Engineer: An arginine on a helix stands out among the acidic and nonpolar residues of this site on a 4-oxalocrotonate tautomerase domain-containing protein.

The target sequence is: MPIVDIELVAGDPEEGRGQLQALVDELGDLFGSEPGGTWVKLRATDPAGYAENQVVAGEYRPTFVNVQRLRLPHRDERRREMAAVAEIVARTLNRRRENVHVLYAPPAEGRIGFGGELA

The starting nanobody, numbered sequentially rather than by an antibody scheme, is: QVQLQESGGGLVQAGGSLRLSCAASGRSVVLLISGWFRQAPGKEREFVAAINWVNGKTKYVDSVKGRFTISRDNSKNTVYLEMNSLKPEDTAVYYCGATSYANVDVFLPSKYDYWGQGTQVTVSS

Predicted starting complex, target first:
């Protein structure tokens, strides 16, 4: 069930799309999903629409990753999973790992529906 | 890079038990799959067991199912192989392998990027 939203700061709006299937397949194996059990949404944000406080716009290319799971793994597994998500995304999208930032959404159990059916 | 250090090998009587450890150290690389392989004299290195560090899923060669257990400790960056009901045919050098890729055929030695030096396990009749 993991839903992974990935936002690239990139001048090319199609950046990363060629690697999307390889990315979702490796994330699926990471999460231990059955086929179709991991979902990735990828989008690019124009650098002109991205800024950081007290930094002049430059060549910085962050990638923001939001991970939505039904339940979160225990702390030690979660720490390794988060590091692995950052590594896989960085490696697959040709980004520096230190510029890949991963956030876990609150657990979705009891708050998400699939095809109109509450999980 | 990553360094893998096996320990826990030795001489044991048939029916006995041993616990192998594989501690990972070195530069921070996220290991995702670890596996144990073994090599007897005159034979190819063969798959024994593998574990996914994140989800804990395991795979075993048929000849060790029910006797061997692979496990991991994320906090100690260590993988274990608990070997019970040992038989003379389990005699081999046991190698720990690891990779930072999650989507690999765990049975294939070529898919593992890092290897330990091996530890000898000898099972006497």
């Amino acid at each position: 069930m993991p839903i992974v939203d990935i936002e690239l700061v990139a001048g090319d709006p199609e950046e990363g799309r060629g690697q999307l299937q390889a990315l979702v397949d490796e994330l699926g194996d990471l999460f231990g999903s059955e086929p179709g059990g991991t979902w990735v949404k990828l989008r690019a944000t124009d650098p002109a629409g991205y800024a950081e406080n007290q930094v002049v716009a430059g060549e910085y290319r962050p990638t923001f990753v939001n991970v939505q799971r039904l339940r979160l793994p225990h702390r030690d597994e979660r720490r390794r999973e988060m590091a692995a998500v950052a590594e896989i995304v960085a490696r697959t999208l040709n980004r520096r790992r230190e510029n890949v930032h991963v956030l876990y959404a609150p657990p979705a159990e009891g708050r998400i529906g699939f095809g109109g059916e509450l999980a | 890079q990553v360094q893998l250090q096996e320990s826990g090998g030795g001489l044991v009587q048939a029916g006995g038990s041993l616990r192998l450890s594989c501690a990972a150290s070195g530069r921070s690389v996220v290991l995702l799959i670890s596996g144990w392989f073994r090599q007897a004299p005159g034979k190819e290195r063969e798959f024994v067991a593998a574990i996914n560090w994140v989800n804990g899923k395991t795979k075993y060669v048929d000849s060790v199912k029910g006797r061997f257990t692979i496990s991991r400790d994320n906090s100690k960056n260590t993988v274990y192989l608990e070997m019970n009901s040992l038989k003379p045919e389990d005699t081999a050098v046991y190698y720990c392998g690891a990779t930072s890729y999650a989507n690999v055929d765990v049975f294939l030695p070529s898919k593992y990027d890092y290897w330990g030096q091996g530890t000898q396990v000898t099972v006497s009749s």

How do they meet?

Analyst: Every structure and binding effect here comes from computation, not experiment. That arginine, target R80, lies against binder W53 and V54 in CDR2 and hydrogen-bonds to the binder's L31 backbone and framework N74 and N77. CDR1 covers target L30, A83, A84 and I88, while CDR3 reaches target E26, D29 and R91.

Engineer: Would a binder with V30->I and L32->Y be expected to bind less well than the start?

Analyst: Yes, far less well. In CDR1, V30 rests on target A83 and A84, and L32 on target L30, A84 and I88. The mutant has no reliable pose. Crowding is plausible, but neither substitution can be blamed alone.

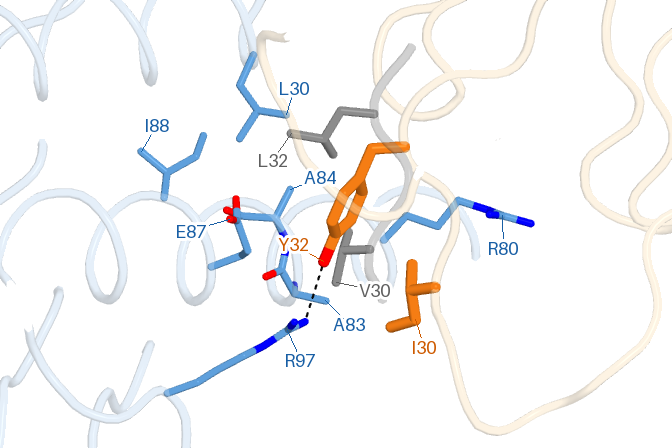
V30->I and L32->Y, with old side chains gray and new ones orange, near target L30, A83, A84 and I88 in blue. Only one of the repeated predictions is pictured each time, with dashes for its possible hydrogen bonds; some don't hold up in repeat predictions, and the text doesn't count them.

Engineer: Is N55->Y predicted to make a stronger binder or a weaker one?

Analyst: Neither; it is about equivalent, so N55 stays. This CDR2 asparagine hydrogen-bonds to the target's L30 backbone, whereas tyrosine bonds to target R69 and E81 and leans on E77. Binder L32 and V54 lose touch with target L30, and binder R72 loses its salt bridge to target E77, so gains and losses may cancel.

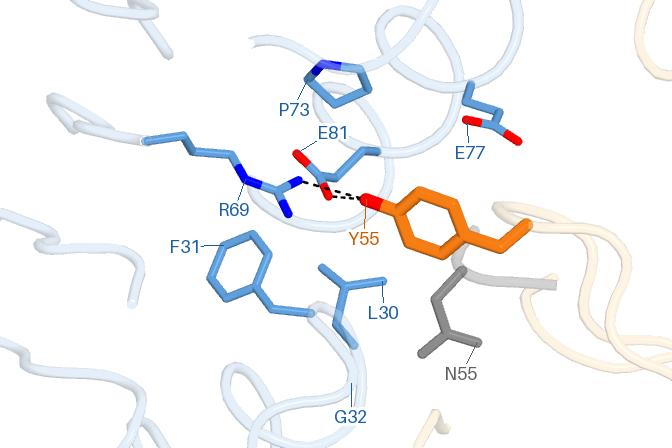
N55->Y with target L30, R69, E77 and E81.

Engineer: Predict the consequence of V106->I for target engagement.

Analyst: Probably weaker engagement. V106 in CDR3 has no consistent target contact, and the mutant cannot be placed with confidence. The contacts don't explain this loss.

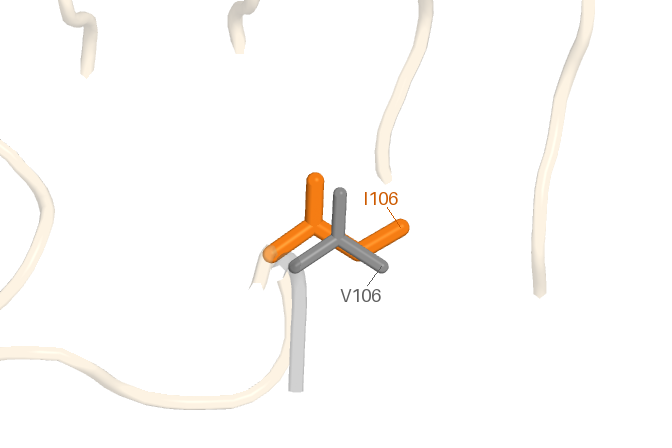
V106->I, with no target residue near enough to draw.

Engineer: Would V54->Y with N55->W lower predicted binding?

Analyst: Yes, greatly. V54 sits against target L30, R80 and E81, beside the backbone bond made by binder N55. No dependable pose emerges, perhaps because two large rings overfill this part of the interface.

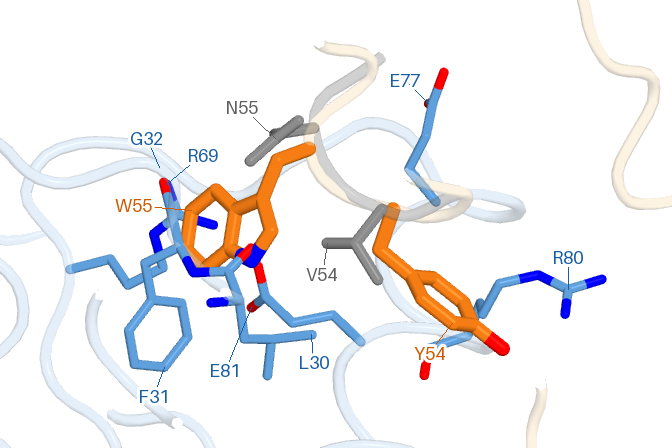
V54->Y and N55->W, overlaid on the earlier pose, with target L30, R80 and E81.

Engineer: Which better describes the modelled L31->G mutant, stronger or weaker?

Analyst: A far weaker binder, with an uncertain placement. L31 in CDR1 hydrogen-bonds to target R80 through its backbone. Glycine keeps those atoms, but its flexibility may unsettle the loop that presents them.

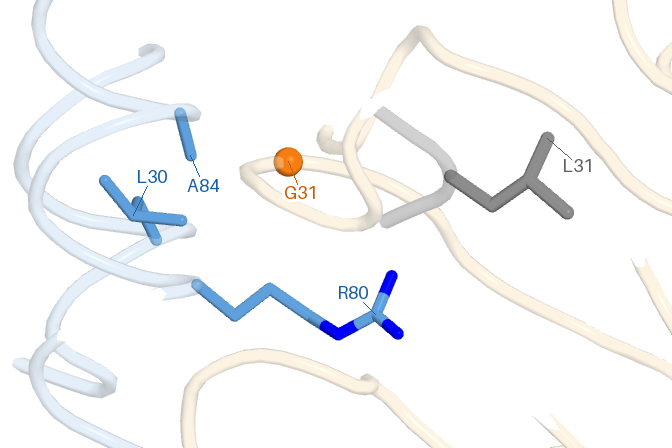
L31->G, overlaid on the earlier pose, with target L30, R80 and A84.

Engineer: What is the prediction for N103->L?

Analyst: Much weaker engagement. N103 in CDR3 lies against target E26 and D29, and the mutant finds no convincing pose. Leucine is similar in size but nonpolar, presumably a poor neighbour for carboxylates.

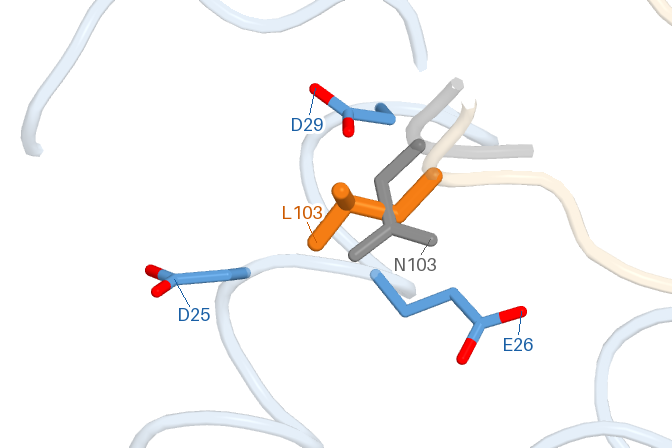
N103->L with target D25, E26 and D29.

Engineer: Would S28->G with N103->R be expected to bind less well than the best design so far, still the start?

Analyst: No, far better, and both substitutions carry forward. G28 in CDR1 keeps serine's backbone hydrogen bond to target R97. R103 retains contact with target E26 and D29, reaches D25 and forms a salt bridge with D29. A long, positive side chain plausibly suits this acidic patch, though the pairing leaves each substitution's share unknown.

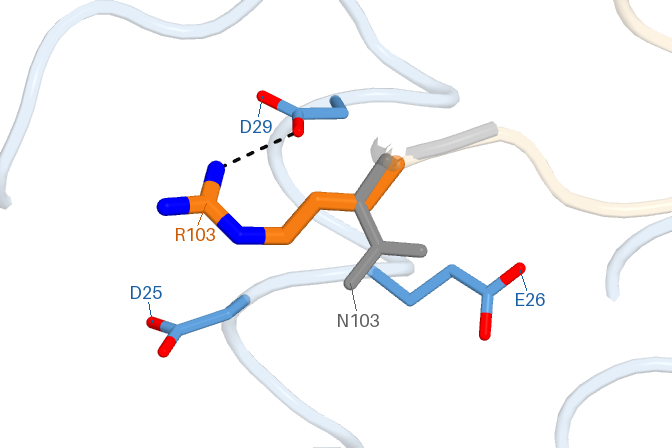
N103->R with target D25, E26 and D29.

Engineer: On that design, is L31->I with L32->S predicted to be stronger or weaker?

Analyst: Far weaker, without a trustworthy pose. L31 bonds to target R80, and L32 covers target L30, A84 and I88. Small, polar serine may cover that nonpolar patch poorly, but the isoleucine could also contribute.

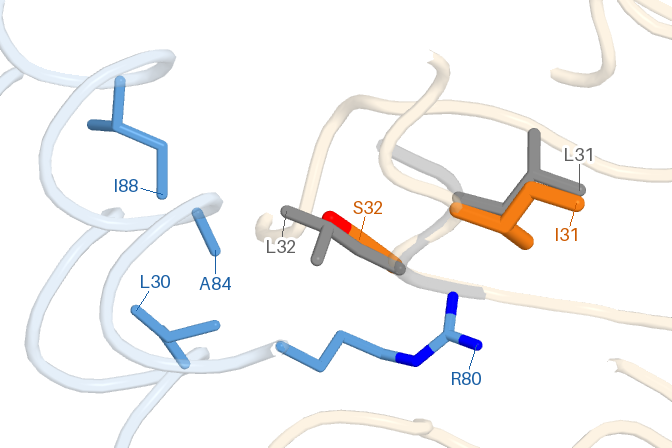
L31->I and L32->S, overlaid on the earlier pose, with target L30, R80, A84 and I88.

Engineer: Predict the effect of W53->A with Y101->W.

Analyst: Probably much weaker engagement. W53 lies against target R80, and Y101 in CDR3 against target R91, while the mutant's placement is unresolved. Aromatic rings pair well with arginine, so removing one, enlarging the other, or both may be costly.

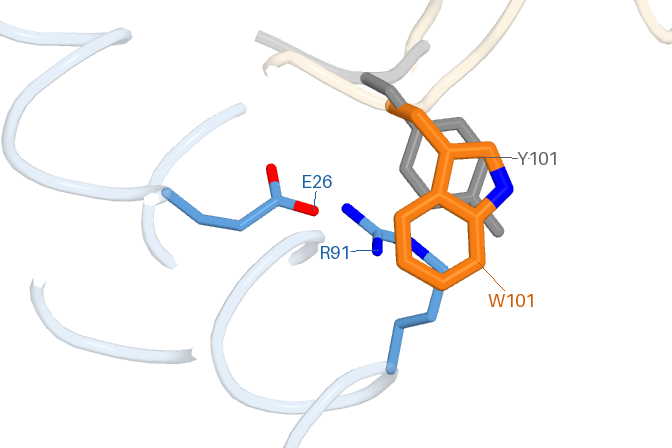
Y101->W with target E26 and R91.

Engineer: Would Y101->T with R103->S reduce computed binding?

Analyst: Yes, sharply, leaving no clear pose. These short side chains replace both the ring against target R91 and the charge paired with target D29. Either loss could matter.

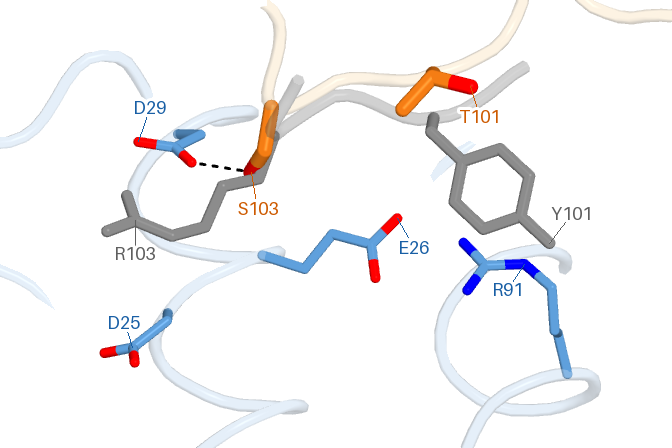
Y101->T and R103->S with target D25, E26, D29 and R91.

Engineer: Is S100->L modelled as a stronger binder or a weaker one?

Analyst: A far weaker one. S100 in CDR3 makes a backbone hydrogen bond to target R91, and the mutant has no reliable placement. Leucine could make the same bond, so its bulk may be the difficulty.

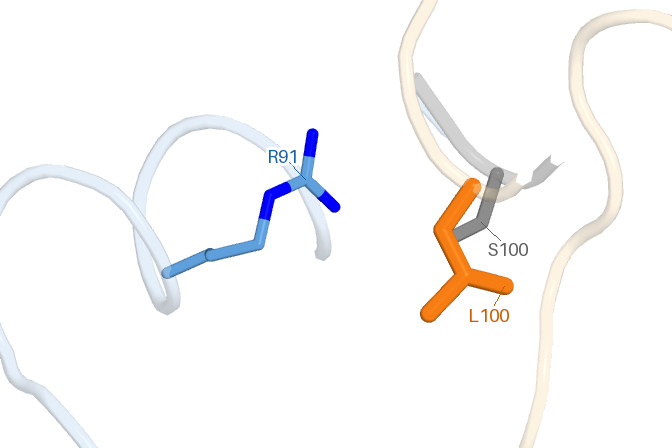
S100->L with target R91.

Engineer: What should L32->F do to engagement?

Analyst: It is predicted to weaken it greatly. Leucine fits against target L30, A84 and I88, but phenylalanine yields no credible pose. Being hydrophobic is apparently not enough, and a rigid ring may be too large here.

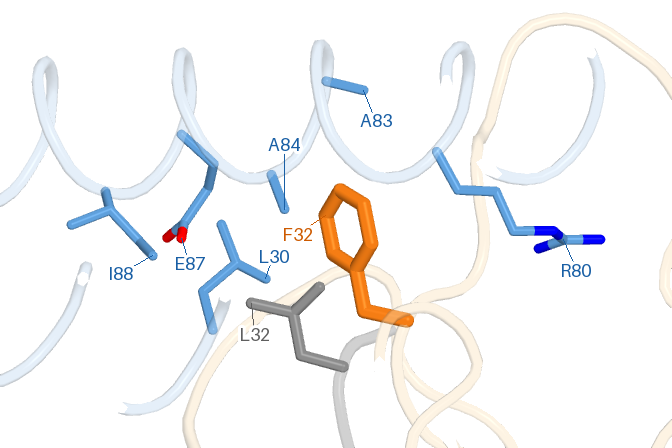
L32->F with target L30, A84 and I88.

Engineer: Would R103->L be expected to bind less well than the best design so far?

Analyst: Yes, far less well. Arginine's contacts with target D25, E26 and D29 disappear, salt bridge included, and leucine finds no lasting partner. The pose shifts, with binder K57 now pairing with target D29 and binder L32 leaving target L30. This single substitution shows that the arginine matters, probably through its charge and reach.

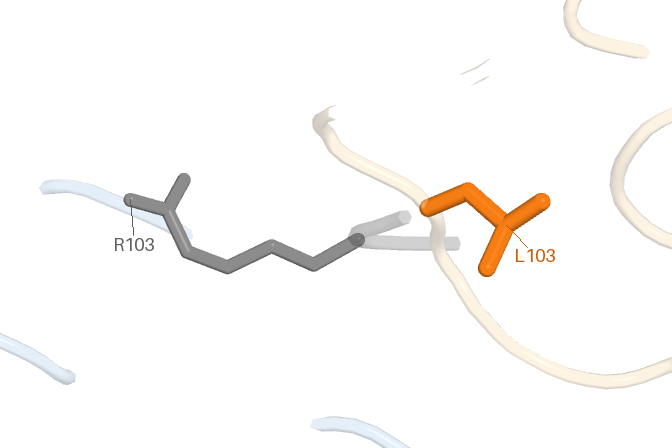
R103->L, with the old binder overlaid on the new pose and no target residue near enough to draw.

Engineer: Which describes L32->I in the predictions, stronger or weaker?

Analyst: A stronger binder, and it becomes the best design so far. Isoleucine touches the same target L30, A84 and I88. Elsewhere, binder S100 adds a hydrogen bond to target R91, and binder A102 settles against target E26. Branching nearer the backbone may improve the fit at the same size, though the unchanged partners don't establish that.

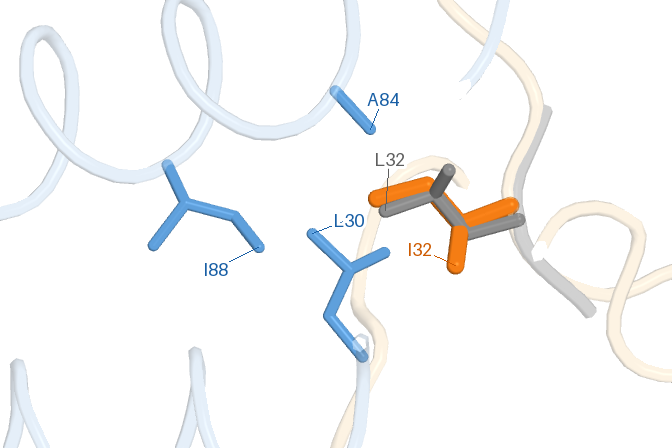
L32->I with target L30, A84 and I88.

Engineer: Predict the consequence of adding N55->S.

Analyst: Probably stronger engagement, and it is kept. By now N55 hydrogen-bonds to the backbone of target D29 and L30 and rests on G32, whereas serine only grazes target L30, F31 and G32. However, binder N52 gains a bond to the target's L30 backbone, binder K57 a salt bridge with target E34, and framework S75 a contact with target D76. The smaller side chain may let its neighbours settle closer.

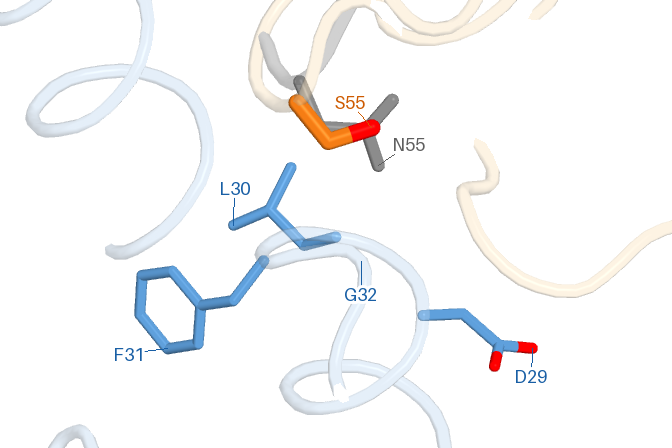
N55->S with target D29, L30, F31 and G32.

Engineer: Which design is best overall?

Analyst: The one carrying S28->G, L32->I, N55->S and N103->R. It is predicted to bind far better than the start, with a confidently modelled interface.

Its sequence is: QVQLQESGGGLVQAGGSLRLSCAASGRGVVLIISGWFRQAPGKEREFVAAINWVSGKTKYVDSVKGRFTISRDNSKNTVYLEMNSLKPEDTAVYYCGATSYARVDVFLPSKYDYWGQGTQVTVSS

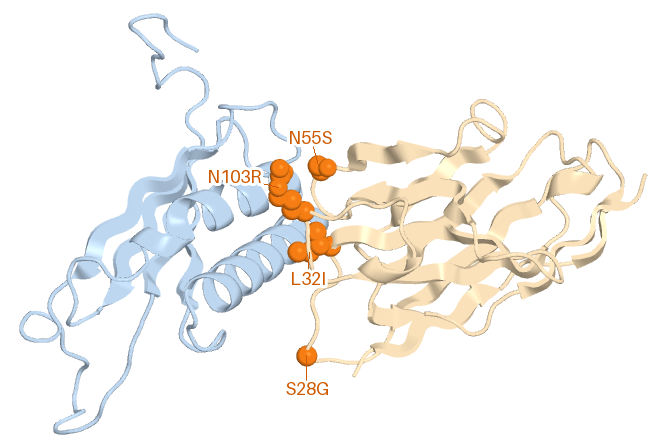
The whole final complex, with the target pale blue, the binder pale orange and side chains that differ from the start as orange spheres.

Engineer: What does this target want from a binder?

Analyst: The predictions favor arginine at binder position 103, facing target D25, E26 and D29, and a medium aliphatic side chain at binder position 32, preferably isoleucine, against target L30, A84 and I88. In CDR2 they favor a small serine at 55, with N52 and K57 supplying polar contacts. Target R80 stays surrounded by binder L31, W53, V54, N74 and N77, and target R91 by binder S100 and Y101, though not all of these are tested individually.

In the binder, the predictions argue against phenylalanine at 32, glycine at 31, leucine at 100 or 103, and even isoleucine at 106, away from the contacts. Large rings at both 54 and 55, or replacing W53 or Y101, also look unfavorable, but that evidence comes only from paired substitutions.